# Tuning a nanobody against a MaoC-like protein

The target is a MaoC-like domain-containing protein from Bacillales, and the sequence used here may be just one domain of it. The nanobody's site consists mostly of loops, with a few helix and strand residues alongside.

Target sequence: MKYHEIMIDEKFKSASYTVTKEEIMEFASQFDPQYMHIDEEKAKQSMFKGIIASGLHTLCISFKLWTDMNILGEDIIAGTGVNNLKFTKPVYPEDTLYVTAEVIKKTDKTKSGEVTLLLTSYNYDDIQVLQAEISALVSK

Starting nanobody: EVQLQASGGGLVQAGGSLRLSCAASRSISSFLVMGWYRQAPGKQRELVASITYNGYKNYPDSVKGRFAISRDNAENTVYLQMNSLKPEDTAVYYCNTLDADLEDFWGQGTQVTVSS

A model of the two together, with the target as the first chain:
């Protein structure tokens, strides 16, 4: 979709993604090696009672689910920001996630426009686990 | 406030079985994770089983294959089935929950004693 084809309040819903314990520990070993993400015994003794995903991993899954919808397609020029990112609930192994994206802001520019979407990630019980405002430049 | 009532402890011979119950004063579907801890005299409290809202289960190696956690949302109750009990399993067993605001709640303990 080109900048002028995108309407404020348009809403999109993704397919689903199931995260495994192996993926959680592999991601966190590289990018967020906190004990609740990589050390099974310490995580079991924590208030979480087991391994939980890094919030950053949940964000990466959420972007993949949004990108897979291919709404902007090749009309995307560049990502411009992630703002007001909140990790609202823990994500456990075998959780199934999906996202919604809602167009909340458009900023007209000379040869392009910036679109901001409210990205919200849910588990299979429709409980919100993440929310962020994502923005991108889009061709006209 | 959440109240948790643990029951089902007692005296059992080695190799025997017990089933612990933890009844909650509020719907257990609202908790992120529920679990059972145990504490023997002079030792630190340790997790022996947990179950997430999505049904994912965790056990330490010391009880894996012998203990099974389950829940019944209609009865607001979490269960711990303990099989092949050993004298080393002798402890006070506590249930605990973590809610959506990351606050934990503890039940009163129930004594499990495994005789040789």
């Amino acid at each position: 979709m080109k900048y002028h084809e995108i309407m404020i309040d348009e809403k999109f819903k993704s397919a689903s993604y199931t995260v495994t314990k192996e993926e959680i520990m592999e991601f966190a070993s590289q990018f967020d090696p906190q004990y609740m993400h990589i050390d099974e015994e310490k995580a079991k003794q924590s208030m979480f009672k087991g391994i939980i995903a890094s919030g950053l991993h949940t964000l990466c899954i959420s972007f993949k689910l949004w990108t897979d919808m291919n709404i902007l397609g090749e009309d995307i020029i560049a990502g411009t920001g992630v703002n007001n990112l909140k990790f609202t609930k823990p994500v456990y192994p075998e959780d199934t996630l999906y996202v919604t994206a809602e167009v909340i802001k458009k900023t007209d520019k000379t040869k392009s426009g910036e679109v901001t979407l409210l990205l919200t990630s849910y588990n299979y019980d429709d409980i919100q686990v993440l929310q962020a405002e994502i923005s991108a430049l889009v061709s006209k | 406030e959440v109240q948790l009532q643990a029951s089902g402890g007692g005296l059992v011979q080695a190799g025997g079985s017990l089933r612990l119950s933890c009844a909650a004063s509020r719907s257990i579907s609202s908790f992120l994770v529920m679990g059972w801890y145990r504490q023997a005299p002079g030792k630190q409290r340790e997790l022996v089983a947990s179950i997430t809202y999505n049904g994912y289960k965790n056990y330490p190696d010391s009880v894996k294959g012998r203990f099974a956690i389950s829940r019944d949302n209609a009865e607001n109750t979490v269960y711990l089935q303990m099989n092949s009990l050993k004298p080393e399993d002798t402890a006070v067993y506590y249930c605990n929950t973590l809610d959506a605001d990351l606050e934990d709640f503890w039940g009163q303990g129930t004594q499990v004693t495994v005789s040789s």

On the target, one stretch of the site offers lysines K44 and K49 around hydrophobic M47 and F48. Another runs from K89 through the rings of P90, Y92 and P93 to acidic E94 and D95, with N123, D125 and I127 nearby. Numbering is sequential along each chain, not by an antibody scheme.

All structures and binding effects here are computed, not measured in a laboratory. Each mutant is made from, and compared with, the working design: the best so far, initially the starting nanobody.

## 1. What does V33L/Y53G do?

Prediction: affinity is much lower.

In the working design, binder V33 rests against target K49 and Y92, while binder Y53 hydrogen-bonds to target D95 and N123. Leucine adds bulk at the first spot and glycine removes the side chain at the second. The mutant has no reliable pose, so either could be responsible.

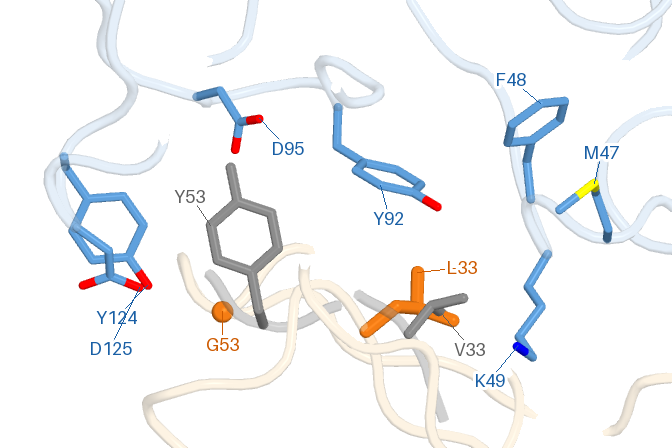
V33L/Y53G, with old side chains in gray, new ones in orange, and target residues including K49, Y92 and D95 in blue. Throughout, dashed lines are the polar contacts of just the one model drawn; the description keeps to bonds found in a majority of the models.

## 2. How does Y53S/L98V fare?

Prediction: affinity is about the same, and the working design stays.

Serine gives up the tyrosine's hydrogen bonds and only grazes target D125. In CDR3, binder L98 touches target M47 and F48, whereas the shorter valine reaches only M47. The contacts don't explain why these losses are tolerated.

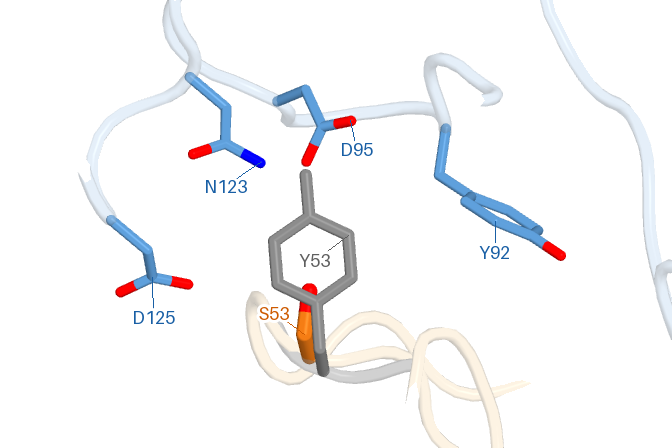
Y53S beside target Y92, D95, N123 and D125.

## 3. What about S50Y/N96F?

Prediction: affinity falls sharply.

Binder S50 and N96 both hydrogen-bond to target K49, the serine through the lysine's backbone. Two aromatic rings may crowd that lysine, though the mutant cannot be placed well enough to tell.

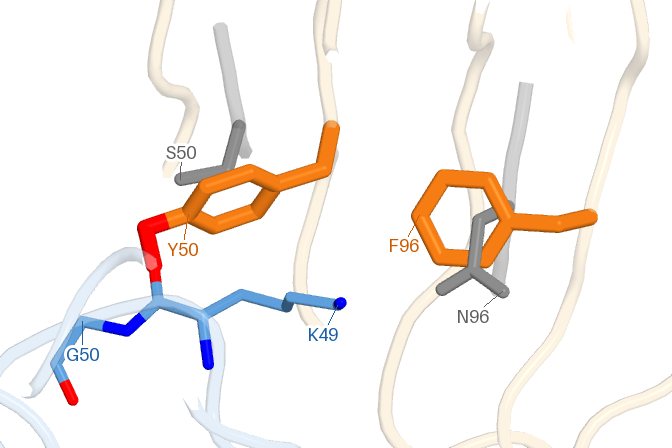
S50Y/N96F near target K49 and G50.

## 4. What comes of N58Y/N96E?

Prediction: affinity is lower.

Binder N58 lies against target K44 and hydrogen-bonds to the backbone of K49. Tyrosine is much bulkier. Glutamate at binder position 96 could in principle pair with target K49, but the swaps together bring no benefit, and their contacts are uncertain.

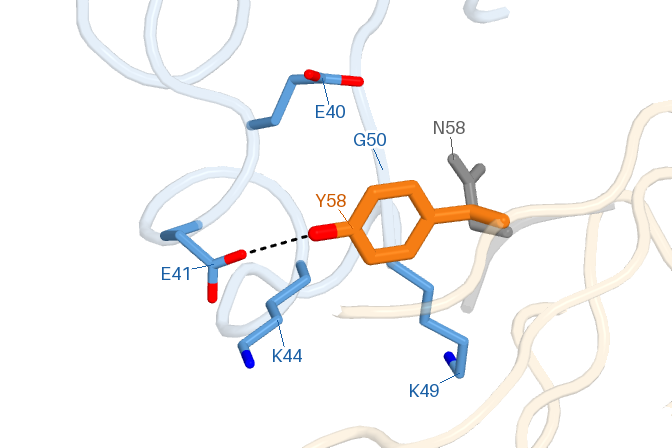
N58Y with target E40, E41, K44 and K49.

## 5. Does T52W/A100Q change anything?

Prediction: this mutant has lower affinity.

Binder T52 sits against target Y92, and binder A100 just brushes target K89. Tryptophan may be too large for the threonine's place, but there is no dependable pose, and glutamine could also contribute.

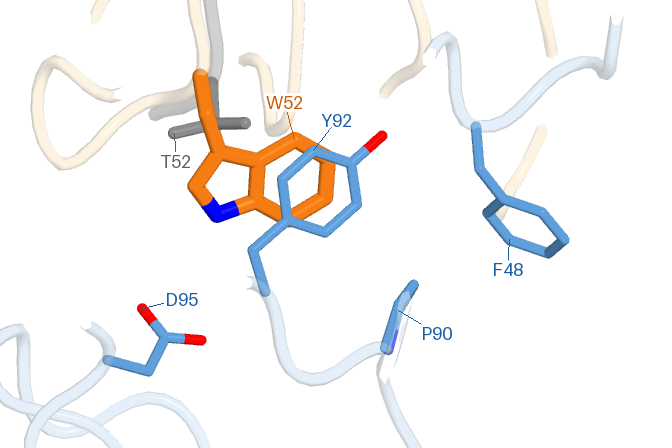
T52W among target F48, P90, Y92 and D95.

## 6. Where does N54Y/L102H lead?

Prediction: affinity is far lower.

Binder N54 hydrogen-bonds to target D95 and the backbone of E94, a geometry tyrosine is unlikely to copy. Binder L102 makes a nonpolar contact with target P90, which the more polar histidine may suit less. Where the new side chains settle is unresolved.

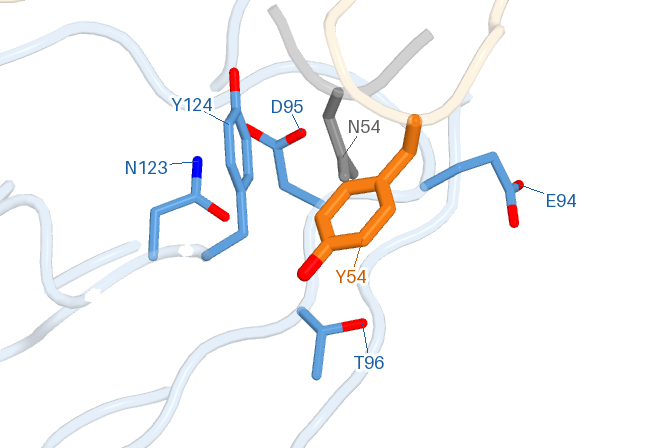
N54Y near target E94, D95, N123 and Y124.

## 7. What happens with S50L/N96R?

Prediction: much lower affinity results.

Both swaps replace hydrogen-bond partners of target K49. Leucine's side chain cannot hydrogen-bond, and arginine would put positive charge near the lysine. These are plausible costs, without a trustworthy structure to confirm them.

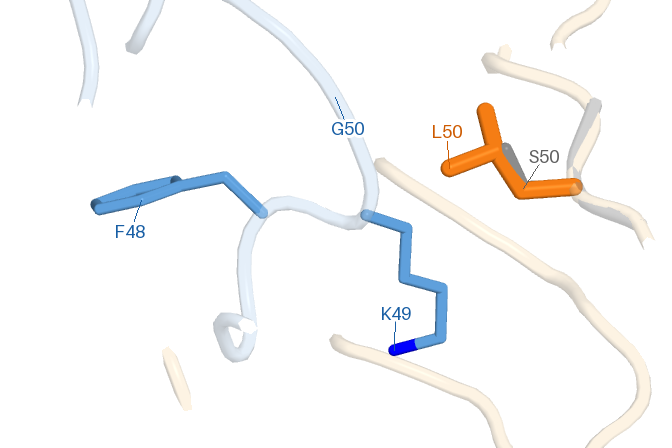
S50L laid onto the working design's pose, beside target F48, K49 and G50.

## 8. How does V33I/S50D compare?

Prediction: affinity drops steeply.

Binder V33 and S50 both press against target K49. Isoleucine adds a carbon, and charged aspartate cannot donate a hydrogen bond as serine can. No clear pose emerges, but fit may matter more here than an opposite charge near the lysine.

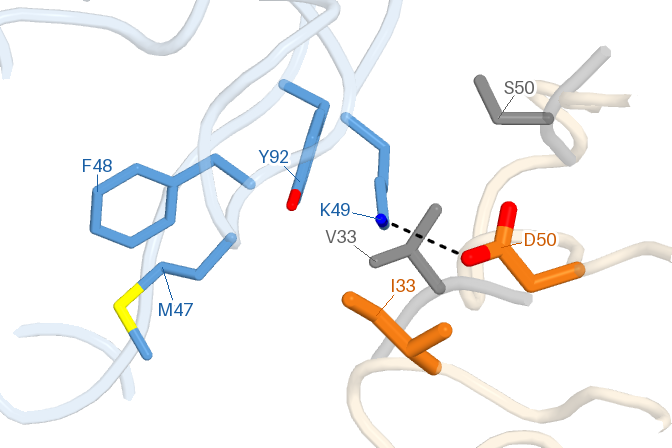
V33I/S50D with target M47, F48, K49 and Y92.

## 9. What does L32F/D104E do?

Prediction: affinity is higher, and both swaps enter the working design.

In CDR1, binder L32 touches only target P90, while phenylalanine's broader face spans K89, P90 and I127. In CDR3, binder D104 has no steady contact. Glutamate, one carbon longer, reaches target M47 and forms a salt bridge with K49. Either swap or both may supply the gain.

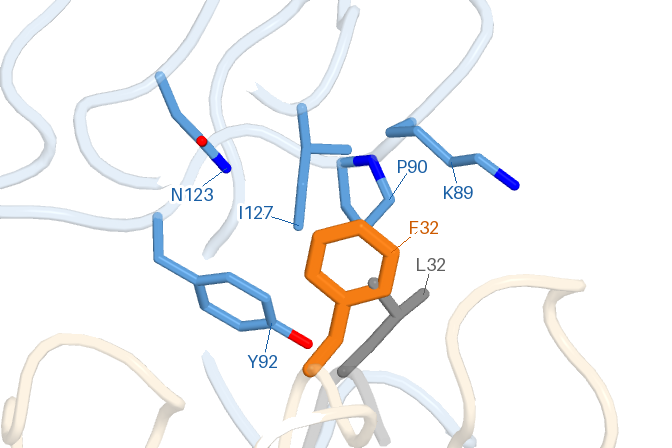
L32F beside target K89, P90, Y92 and I127.

## 10. What about F32L/N58L?

Prediction: affinity comes out lower.

Returning binder position 32 to leucine keeps target P90 but loses K89 and I127. Binder L58 touches target K44 as the asparagine does, yet the neighboring binder Y59 loses its backbone hydrogen bond to that lysine. Both losses could matter.

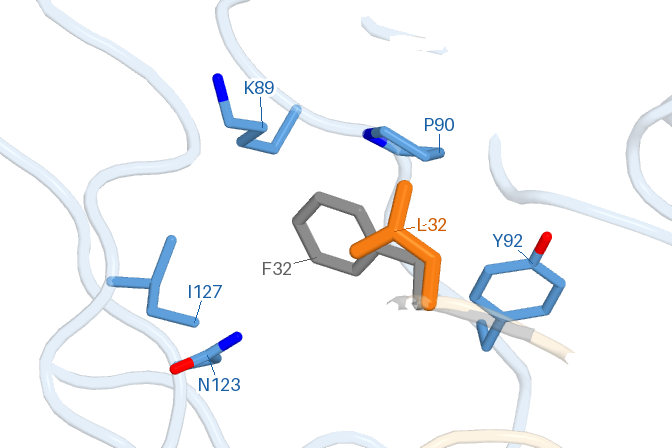
F32L beside target K89, P90, Y92 and I127.

## 11. How does F32I/L102H fare?

Prediction: this pair lowers affinity greatly.

Binder F32 and L102 share target P90. Trading a flat ring for a branched chain, and leucine for a polar ring, may spoil that nonpolar cover. The mutant's placement is too uncertain to check.

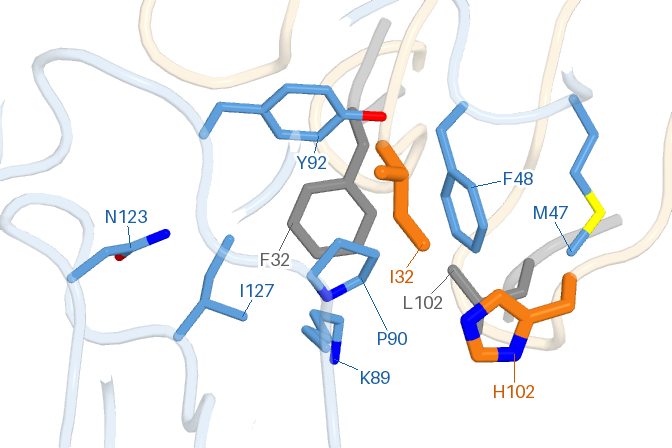
F32I/L102H around target F48, K89, P90 and I127.

## 12. What comes of V33R/S50N?

Prediction: affinity is much lower.

Compact binder V33, next to target K49 and Y92, becomes long and positively charged, and binder S50 grows beside the same lysine. Crowding and repulsion are reasonable guesses, as the complex cannot be modelled reliably.

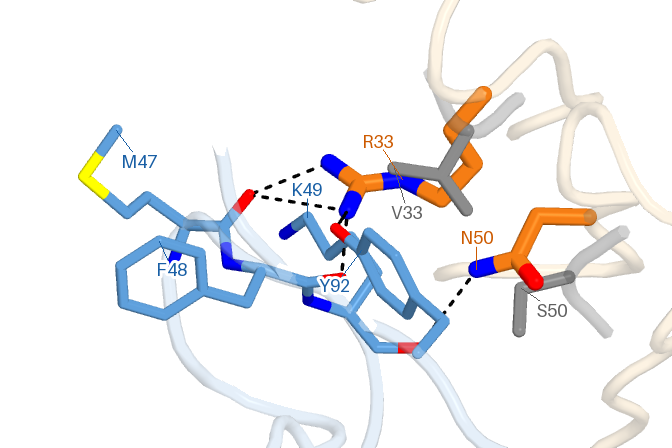
V33R/S50N near target M47, F48, K49 and Y92.

## 13. Does S50W/D101L change anything?

Prediction: affinity ends up far lower.

Binder D101 only skims target K89, whereas binder S50 hydrogen-bonds to the backbone of target K49. That makes the bulky tryptophan the likelier culprit, although the swaps are not separated and the new contacts are unknown.

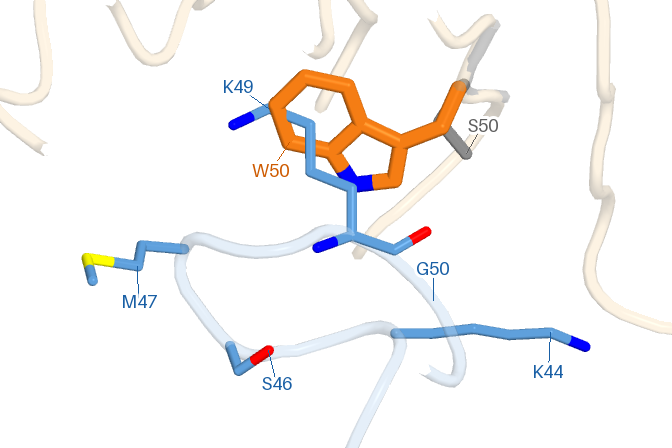
S50W laid onto the working design's pose, near target K44, S46, M47 and K49.

## 14. What happens with Y53H/N96A?

Prediction: affinity rises, and the working design takes both swaps.

By now binder Y53 hydrogen-bonds to target D95 and N123 and touches D125. Histidine, with two ring nitrogens, bonds to both aspartates while resting against N123, which seems to suit this acidic patch.

Binder A96 loses the asparagine's hydrogen bond and scarcely reaches target K49. Elsewhere, binder framework residue Y37 gains a bond to the backbone of target K44. Neither swap can be credited alone.

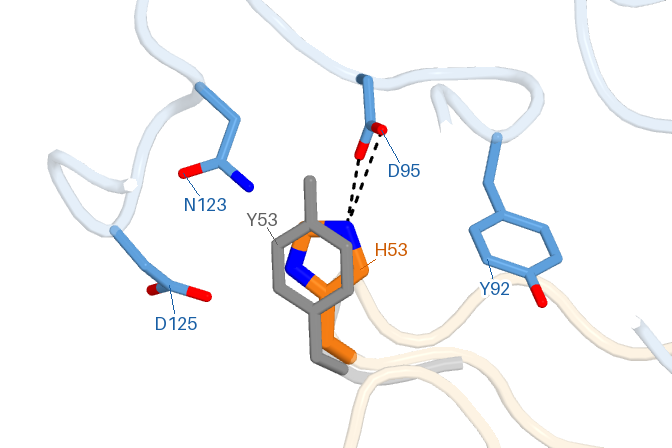
Y53H with target Y92, D95, N123 and D125.

## 15. Where does Y56E/L98E lead?

Prediction: affinity is sharply lower.

Binder Y56 lies on target P93 and E94, and binder L98 on target M47 and F48. With no firm pose, one can only infer that the first glutamate faces a like charge and the second a hydrophobic surface.

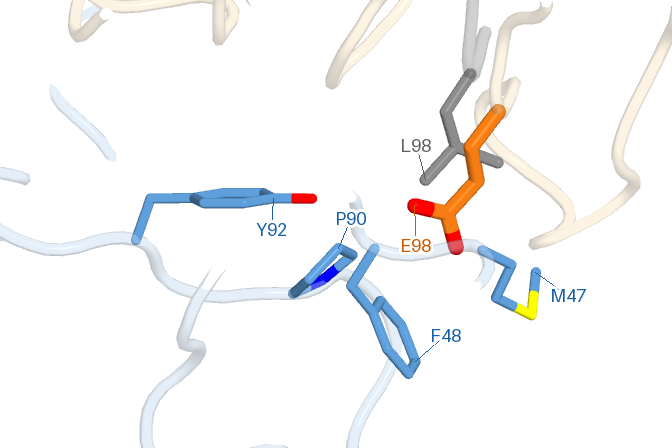
L98E among target M47, F48, P90 and Y92.

## 16. How does H53Q/Y56F compare?

Prediction: the swaps lower affinity.

Binder Q53 keeps the hydrogen bond to target D125 but loses D95 and N123. Binder F56 still covers target P93 and E94 and adds K21. The contacts point toward position 53, yet serine there is tolerated in mutant 2, so the missing tyrosine hydroxyl may matter too.

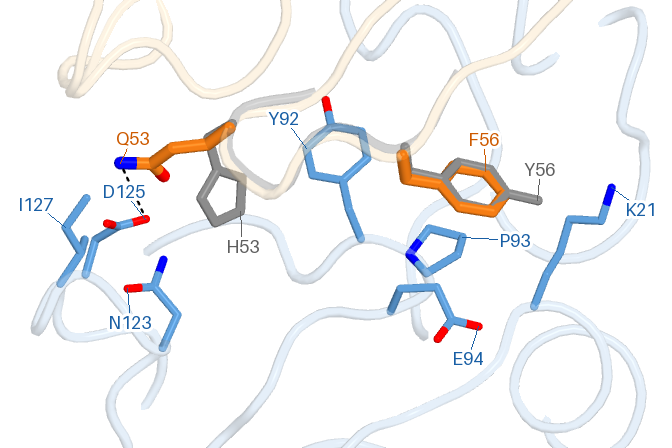
H53Q/Y56F near target K21, P93, E94, N123 and D125.

## 17. What does N54H/Y59D do?

Prediction: affinity is much lower.

In the working design, binder N54 hydrogen-bonds to target D95 and the backbone of P93. Histidine makes neither bond and leans on target Y124 instead. Binder H53 also loses target D95 and N123, and binder F32 loses target I127. Binder D59 retains the backbone bond to target K44, suggesting that the disruption starts at position 54.

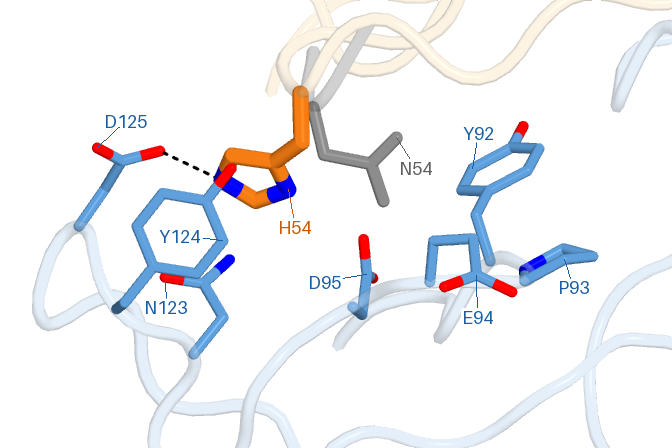
N54H beside target P93, D95, N123 and Y124.

## 18. What about F32W/N58T?

Prediction: affinity is higher, and both swaps are kept.

Binder F32 at this stage touches target K89, P90, Y92 and I127. Tryptophan meets the same residues, perhaps covering them more fully. Binder N58 has only glancing contacts by now, whereas threonine settles against target K44.

Binder V33 also gains target F48, while binder H53 loses target N123 and binder Y59 loses its bond to target K44. The net benefit belongs to the pair.

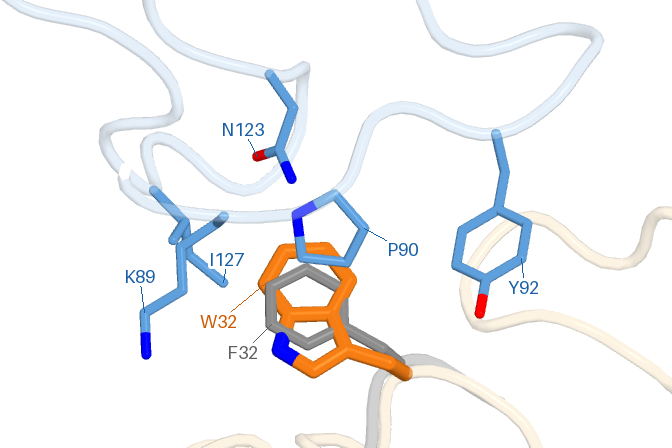
F32W with target K89, P90, Y92 and I127.

## What this target wants from a binder

The best design is mutant 18, which carries L32W/Y53H/N58T/N96A/D104E relative to the start. Its predicted affinity is much higher than the starting nanobody's, and its interface is modelled with confidence.

Final nanobody: EVQLQASGGGLVQAGGSLRLSCAASRSISSFWVMGWYRQAPGKQRELVASITHNGYKTYPDSVKGRFAISRDNAENTVYLQMNSLKPEDTAVYYCATLDADLEEFWGQGTQVTVSS

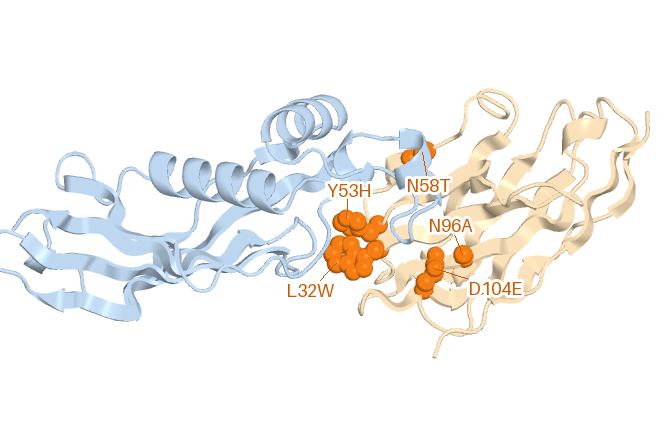
The final complex, with the target in pale blue, the binder in pale orange, and side chains that differ from the start as orange spheres.

Because swaps come in pairs, lessons about single positions are inferences. Around target P90, the predictions favor a broad aromatic ring at binder position 32, with leucine at 102. Binder L98 gives nonpolar cover to target M47 and F48, and valine appears tolerable in its place.

Around target K49, they favor compact binder residues: V33, S50 and A96, with E104 reaching in for the salt bridge. Binder Y37, L47 and T58 hold the nearby target K44.

At target D95 and D125, they favor hydrogen-bond donors. Binder H53 reaches both aspartates, and binder N54 links target D95 to the P93 backbone. Beside them, binder T52 and Y56 cover target Y92 through E94.

The predictions argue most consistently against enlarging binder V33 or S50: every mutant that does so has much lower predicted affinity. They also disfavor bulky or charged residues at binder position 96, rings at 54, tryptophan at 52, histidine at 102, and glutamates at 56 and 98 together.